# Mutational analysis of a nanobody against a DUF86 domain-containing protein

An aspartate on a helical face of the target, a DUF86 domain-containing protein from Pseudomonadota, marked the site studied here. It formed hydrogen bonds with the CDR2 backbone of the starting nanobody. All structures and effects on binding were computed rather than measured.

Target sequence: MNDETVQDWDQFVLRYTKLQDAIGSRLFPAVLTILQEPYEDKPMIDKLNRLEKLGYLKSVDQWNQLRIVRNHFAHDYPSDDALKAAYLNDAVRAVPTLEGLLEKIRPLVD

Starting nanobody: DVQLQASGGGSVQAGGSLRLSCVASQNIYQFISMGWYRQVPGSQRERVALIMIFQTEYAGSVEGRFTISRDNAKNSIYLQMNNLKPEDSAVYYCRAVRSGEYWGQGTQVTVSS

This is the structural model for those sequences.
Amino acid sequence: MNDETVQDWDQFVLRYTKLQDAIGSRLFPAVLTILQEPYEDKPMIDKLNRLEKLGYLKSVDQWNQLRIVRNHFAHDYPSDDALKAAYLNDAVRAVPTLEGLLEKIRPLVD
Amino acid sequence: DVQLQASGGGSVQAGGSLRLSCVASQNIYQFISMGWYRQVPGSQRERVALIMIFQTEYAGSVEGRFTISRDNAKNSIYLQMNNLKPEDSAVYYCRAVRSGEYWGQGTQVTVSS
Repeated sequence: MNDETVQDWDQFVLRYTKLQDAIGSRLFPAVLTILQEPYEDKPMIDKLNRLEKLGYLKSVDQWNQLRIVRNHFAHDYPSDDALKAAYLNDAVRAVPTLEGLLEKIRPLVD
Repeated sequence: DVQLQASGGGSVQAGGSLRLSCVASQNIYQFISMGWYRQVPGSQRERVALIMIFQTEYAGSVEGRFTISRDNAKNSIYLQMNNLKPEDSAVYYCRAVRSGEYWGQGTQVTVSS
């Protein structure tokens, strides 16, 4: 893995983490506020369940899967280069799932 | 605290098939990855198949012949092994990863010529 490839992966991980964190902490609550749903003081799981029922989240399990990938990079980044590459490729495969989630929300905010 | 129980090994003729199972004592959604490793006496364990959140990976020697799968309702992963060869003979172990790693007991696969 050359230096350019390593830098591309580090940049991807940073952007993936920031985007997902922003979706969870800012976008999901904002969607419920726009829809006048009284969830401001509810736990995140209640917000996710409501978004799922409203059709803005395909499933709570899908979101949790995205979080597991994100949390792995925050805490348990492996030192084995082959295993590291496998986990990074798994995160790249998560991008279509994130894009699908954003497409469901786009009509509400546009 | 997580226990993995592997099963499904046995003896089979070359070209045959076997299906390995690994049952976890906890919800397998918590693991970033699960997988199958194999070991021949005197050698180190080698990764055979890895199932992650969004993708799978296989050792080159088994690609196209082995398929890893996951059933969350049964807290299980499986390894479907087709077109088995004598060189696939080994003890197969399942592994699960979150903040640490957990290993199952081995199950013996023996492939005769």

Residues were numbered sequentially along each chain, not by an antibody scheme. Around the aspartate, Asp90, binder residues 52 to 55 lay across the target's helical segments Gln65 to Val69 and Ala86 to Ala94. Each round mutated the working design, the best obtained so far, and mutations were carried forward only if the variant ranked higher.

## CDR1 and the CDR2 turn

In round 1, F31Y left the ranking essentially unchanged. Binder Phe31 in CDR1 had only grazed target Ile68, and the tyrosine made no stable contact, so its hydroxyl apparently had nothing to act on.

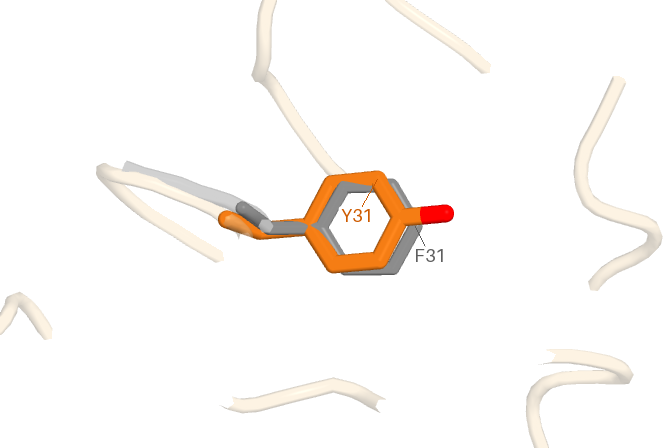
F31Y is shown with no target residue near enough to draw; close-ups use gray for the old side chain, orange for the new and blue for the target. Only one of the repeated predictions is pictured each time, with dashes for its possible hydrogen bonds; some don't hold up in repeat predictions, and the text doesn't count them.

In round 2, Q55Y outperformed the starting design in silico by a wide margin. Binder Gln55 in CDR2 had rested against target Asn89, Asp90 and Arg93 and hydrogen-bonded to the backbone of Ala86. Tyrosine kept that packing and the backbone bond to Asp90, but now lay against Ala86 and hydrogen-bonded to Asn89. Its broad, rigid ring probably covered the helix better than the flexible glutamine. The gain came although binder Ile32 lost its packing with target Ile68 and Val69, and binder Ser33 its hydrogen bond to target Tyr87. This variant became the working design.

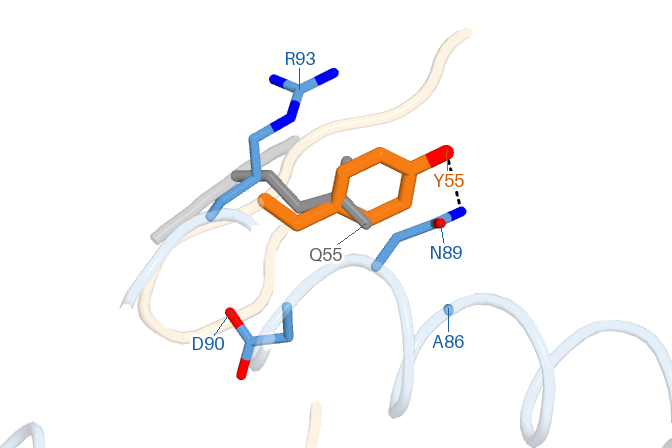
Q55Y is shown with target Ala86, Asn89, Asp90 and Arg93.

## The flank near target Leu83

L50F, in round 3, ranked lower than the working design. Binder Leu50 in CDR2 had only brushed target Ala86, whereas phenylalanine packed against it. The added contact did not explain the decline.

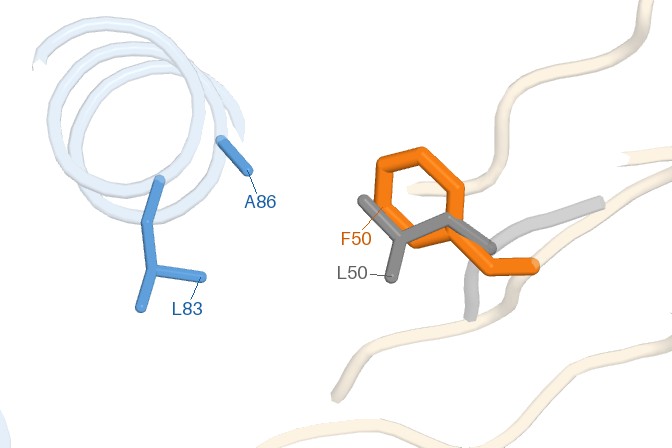
L50F is shown beside target Leu83 and Ala86.

Round 4 tested L50N, which was inferior by the score. Asparagine had no persistent contact with the target, losing even the light touch on Ala86. Since both a larger aromatic and a polar residue fared worse, a medium-sized aliphatic side chain seemed to suit this position.

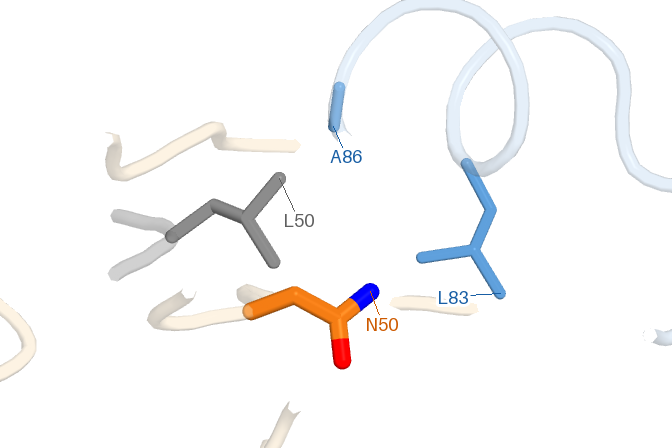
L50N is shown beside target Leu83 and Ala86.

In round 5, S33N+S99N underperformed in silico. Binder Ser33 had skimmed target Leu83, and asparagine added only a faint contact with target Tyr87. Binder position 99 in CDR3 stayed at the fringe of target Asp76, while binder Phe54 gained packing with target Thr97. These shifts offered no clear cause, and this round alone could not separate the mutations.

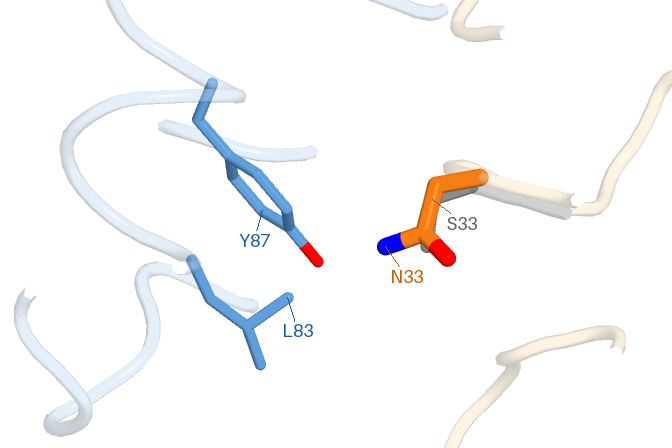
S33N is shown with target Leu83 and Tyr87.

## The CDR1 edge

Y29S+I32P ranked higher in round 6, and both mutations joined the working design. Binder Tyr29 had packed against target Ile68, which serine scarcely reached. Binder Ile32 had contacted target His72, Asp76 and Tyr87, of which proline kept only His72. The thinner contacts did not account for the improvement. Proline restricts the backbone and may have steadied CDR1, but neither mutation was tested alone.

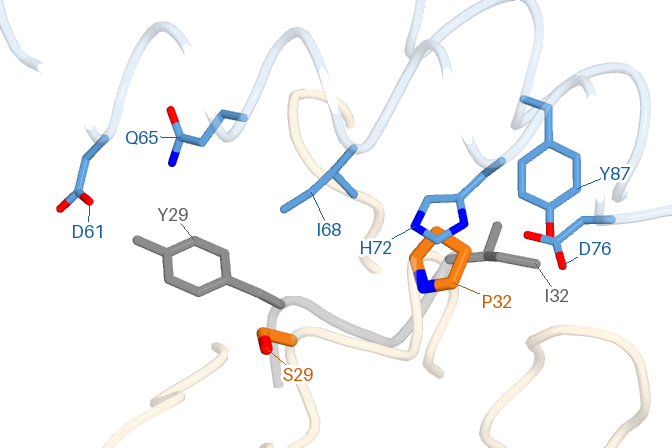
Y29S+I32P is shown with target residues including Ile68, His72, Asp76 and Tyr87.

## CDR2 across the helices

Round 7 introduced M52L, which ranked about level with the working design and was not retained. Like the binder's methionine, leucine lay against target Ala86, Tyr87 and Asp90, suggesting that either similarly sized hydrophobic side chain could cover this patch.

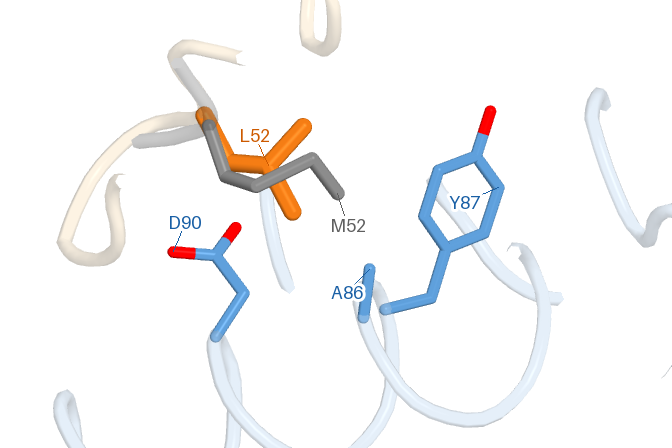
M52L is shown with target Ala86, Tyr87 and Asp90.

In round 8, F54L was far inferior by the score. Binder Phe54 had bridged target Gln65, Leu66 and Val69 on one side and Arg93, Ala94 and Thr97 on the other. Leucine kept the backbone bond to Asp90 but no longer reached Gln65, Leu66 or Thr97, and was probably too small for the groove. Elsewhere, binder Leu50 lost its packing with target Leu83, and binder Pro32 gained packing with target Tyr87.

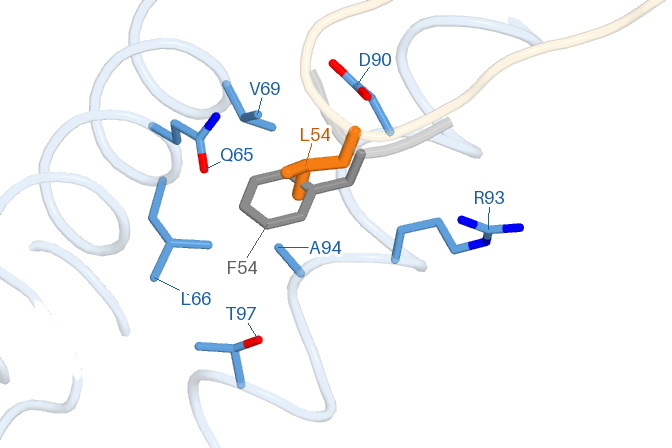
F54L is shown among target Gln65, Leu66, Val69, Asp90, Arg93, Ala94 and Thr97.

F54Y, in round 9, roughly matched the working design, which kept Phe54. Tyrosine gave up target Gln65 and Thr97 but retained Leu66, Val69, Arg93, Ala94 and the backbone bond to Asp90. Binder Pro32 again met target Tyr87. The comparison with leucine suggested that an aromatic ring reaching Leu66 mattered more than contact with Gln65 or Thr97.

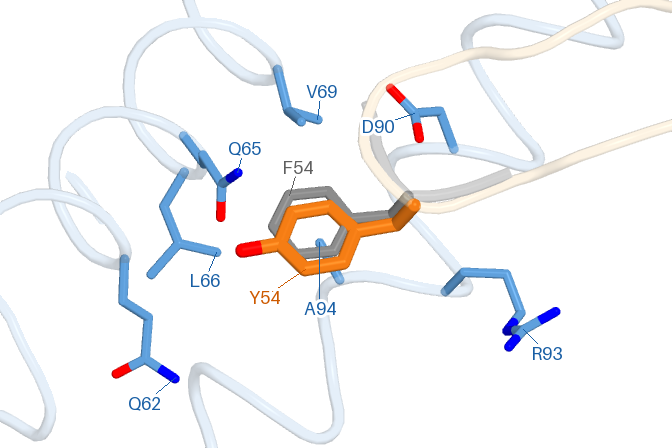
F54Y is shown among target Gln62, Gln65, Leu66, Val69, Asp90, Arg93 and Ala94.

Round 10 combined P32V+Y55H, and the variant ranked lower. In CDR1, valine exchanged the proline's contact with target His72 for Ile68 and Tyr87. In CDR2, histidine added a hydrogen bond to target Asp90 but lost the tyrosine's packing with Ala86 and its bond to Asn89. Binder Glu57 took up those lost contacts, and binder Phe54 settled against target Asp90. The smaller ring may have covered the helix less well, although removing the proline could also have been responsible.

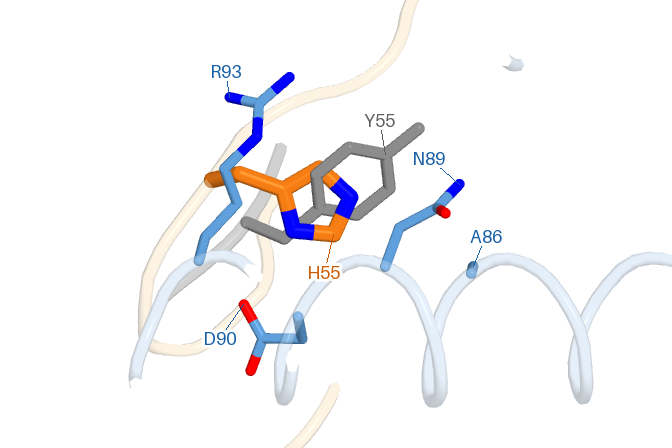
Y55H is shown with target Ala86, Asn89, Asp90 and Arg93.

In round 11, Y55R+R95L underperformed severely in silico. The nanobody could not be placed reliably, so its new contacts were unknown. Replacing binder Tyr55 removed the ring that had engaged target Ala86 and Asn89 and put a positive charge near target Arg93. Binder Arg95 in CDR3 had only grazed target Asp80 and Leu83, but might have supported the loop. Either mutation could have caused the drop.

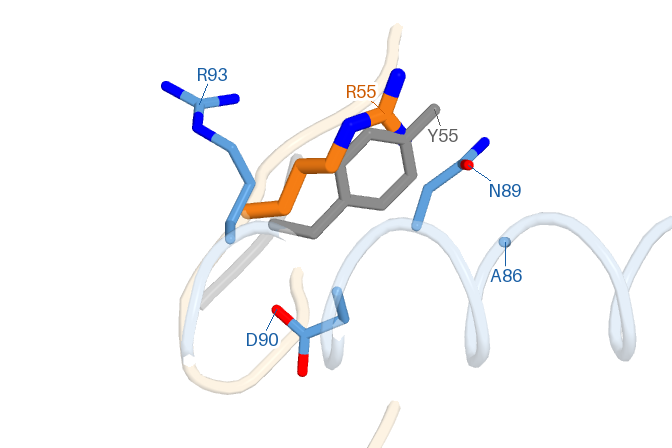
Y55R is shown with target Ala86, Asn89, Asp90 and Arg93.

F54R ranked far lower in round 12. The prediction gave no dependable binding mode. Binder Phe54 had sat among the nonpolar target residues Leu66, Val69 and Ala94, beside Arg93, where burying another positive charge would be expected to be costly.

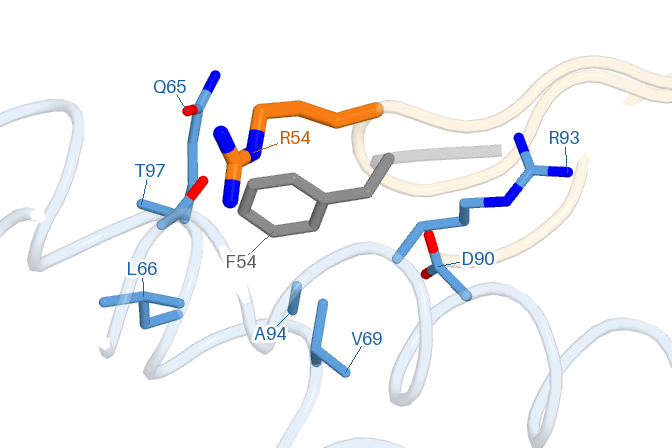
F54R is laid onto the earlier design's pose, with target Gln65, Leu66, Val69, Asp90, Arg93, Ala94 and Thr97.

## The CDR3 rim and the CDR2 face

In round 13, S99N made no appreciable difference to the ranking and was not kept. Binder Ser99 had lightly touched target Asp76, and asparagine held no steady contact, while binder Pro32 gained packing with target Tyr87. This pointed to S33N as the likelier cause of the decline in round 5, although the working design had changed in between.

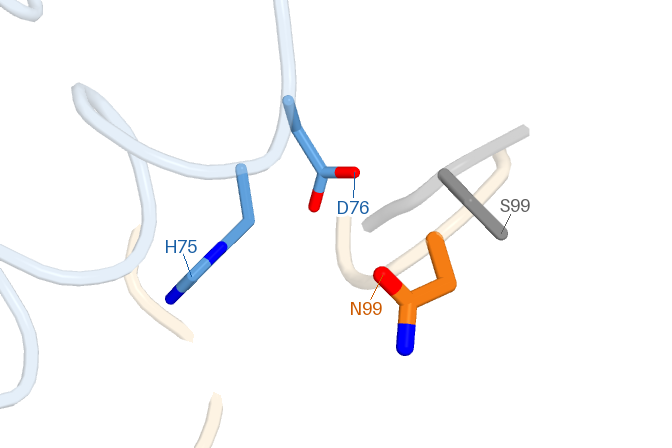
S99N is shown near target His75 and Asp76.

Round 14 tested L50Y+Y55F, which proved far inferior by the score. The modelled complex was too uncertain to assign contacts. Binder Leu50 had packed against target Leu83, and a ring at this position had already ranked lower in round 3. Phenylalanine also lacked the hydroxyl through which binder Tyr55 presumably bonded to target Asn89. The two effects could not be separated.

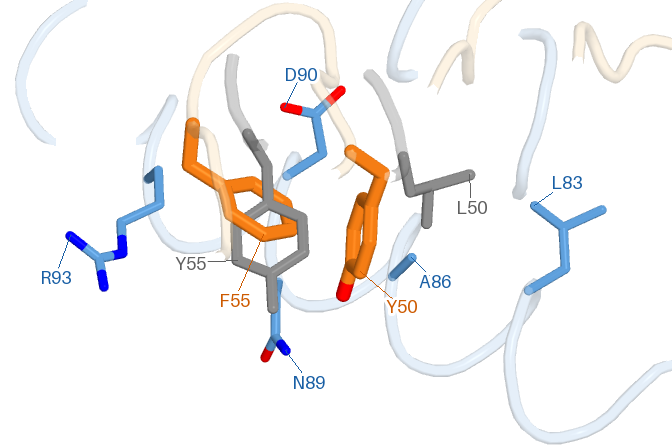
L50Y+Y55F is shown with target Leu83, Ala86, Asn89, Asp90 and Arg93.

With F54M, in round 15, the design ranked lower. Methionine contacted target Val69, Asp90, Arg93 and Ala94 but missed Gln65, Leu66 and Thr97. Binder Tyr55 also lost its hydrogen bonds to target Asn89 and Asp90, and binder Leu50 its packing with target Leu83. As with leucine, hydrophobicity without a ring seemed insufficient.

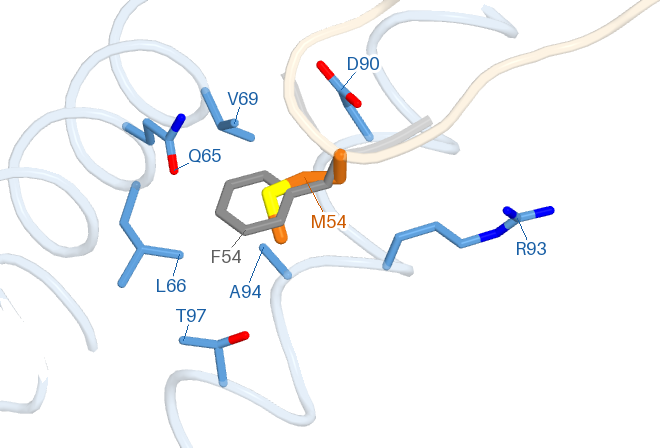
F54M is shown among target Gln65, Leu66, Val69, Asp90, Arg93, Ala94 and Thr97.

In round 16, R98L was superior by the score and entered the working design. Binder Arg98 in CDR3 had only brushed target Asp76, and leucine was similarly marginal against target Tyr77. Binder Pro32 gained packing with target Tyr87, but that contact had appeared before without benefit. The contacts therefore left the gain largely unexplained.

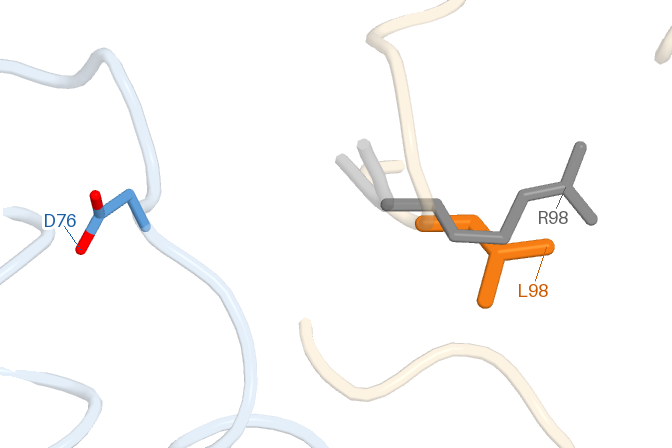
R98L is shown near target Asp76.

I53R, in round 17, ranked far below the working design. No reliable arrangement of the complex emerged. Binder Ile53 had nestled against target Gln65, Ile68 and Val69 while its backbone bonded to Asp90. A long, charged side chain probably suited this largely hydrophobic patch poorly.

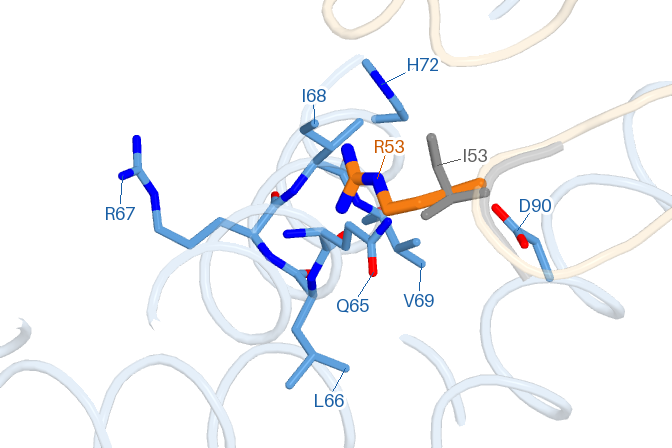
I53R is laid onto the earlier design's pose, with target residues including Gln65, Ile68, Val69 and Asp90.

## The interface as a whole

The best design was that of round 16, carrying Y29S+I32P+Q55Y+R98L. It ranked far higher than the starting nanobody, and its interface was predicted with moderate confidence.

Final sequence: DVQLQASGGGSVQAGGSLRLSCVASQNISQFPSMGWYRQVPGSQRERVALIMIFYTEYAGSVEGRFTISRDNAKNSIYLQMNNLKPEDSAVYYCRAVLSGEYWGQGTQVTVSS

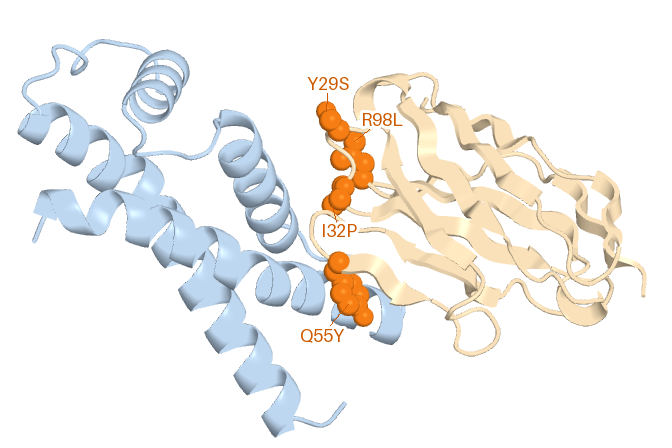
The final complex is shown with the target in pale blue, the binder in pale orange and the side chains that differ from the start as orange spheres.

The predictions favored an interface carried by CDR2, with the backbone of binder residues 53 to 55 hydrogen-bonded to target Asp90. Binder position 52 accepted methionine or leucine, and position 53 favored isoleucine over arginine against target Ile68 and Val69. Position 54 did best with phenylalanine or tyrosine reaching target Leu66. Position 55 did best with tyrosine, which covered target Ala86 and bonded to Asn89. Around this core, the predictions preferred binder Leu50, Leu98, and Ser29 together with Pro32. They disfavored arginine at binder position 53 or 54, leucine or methionine at 54, and phenylalanine or asparagine at 50, as well as every tested pair of mutations that replaced Tyr55.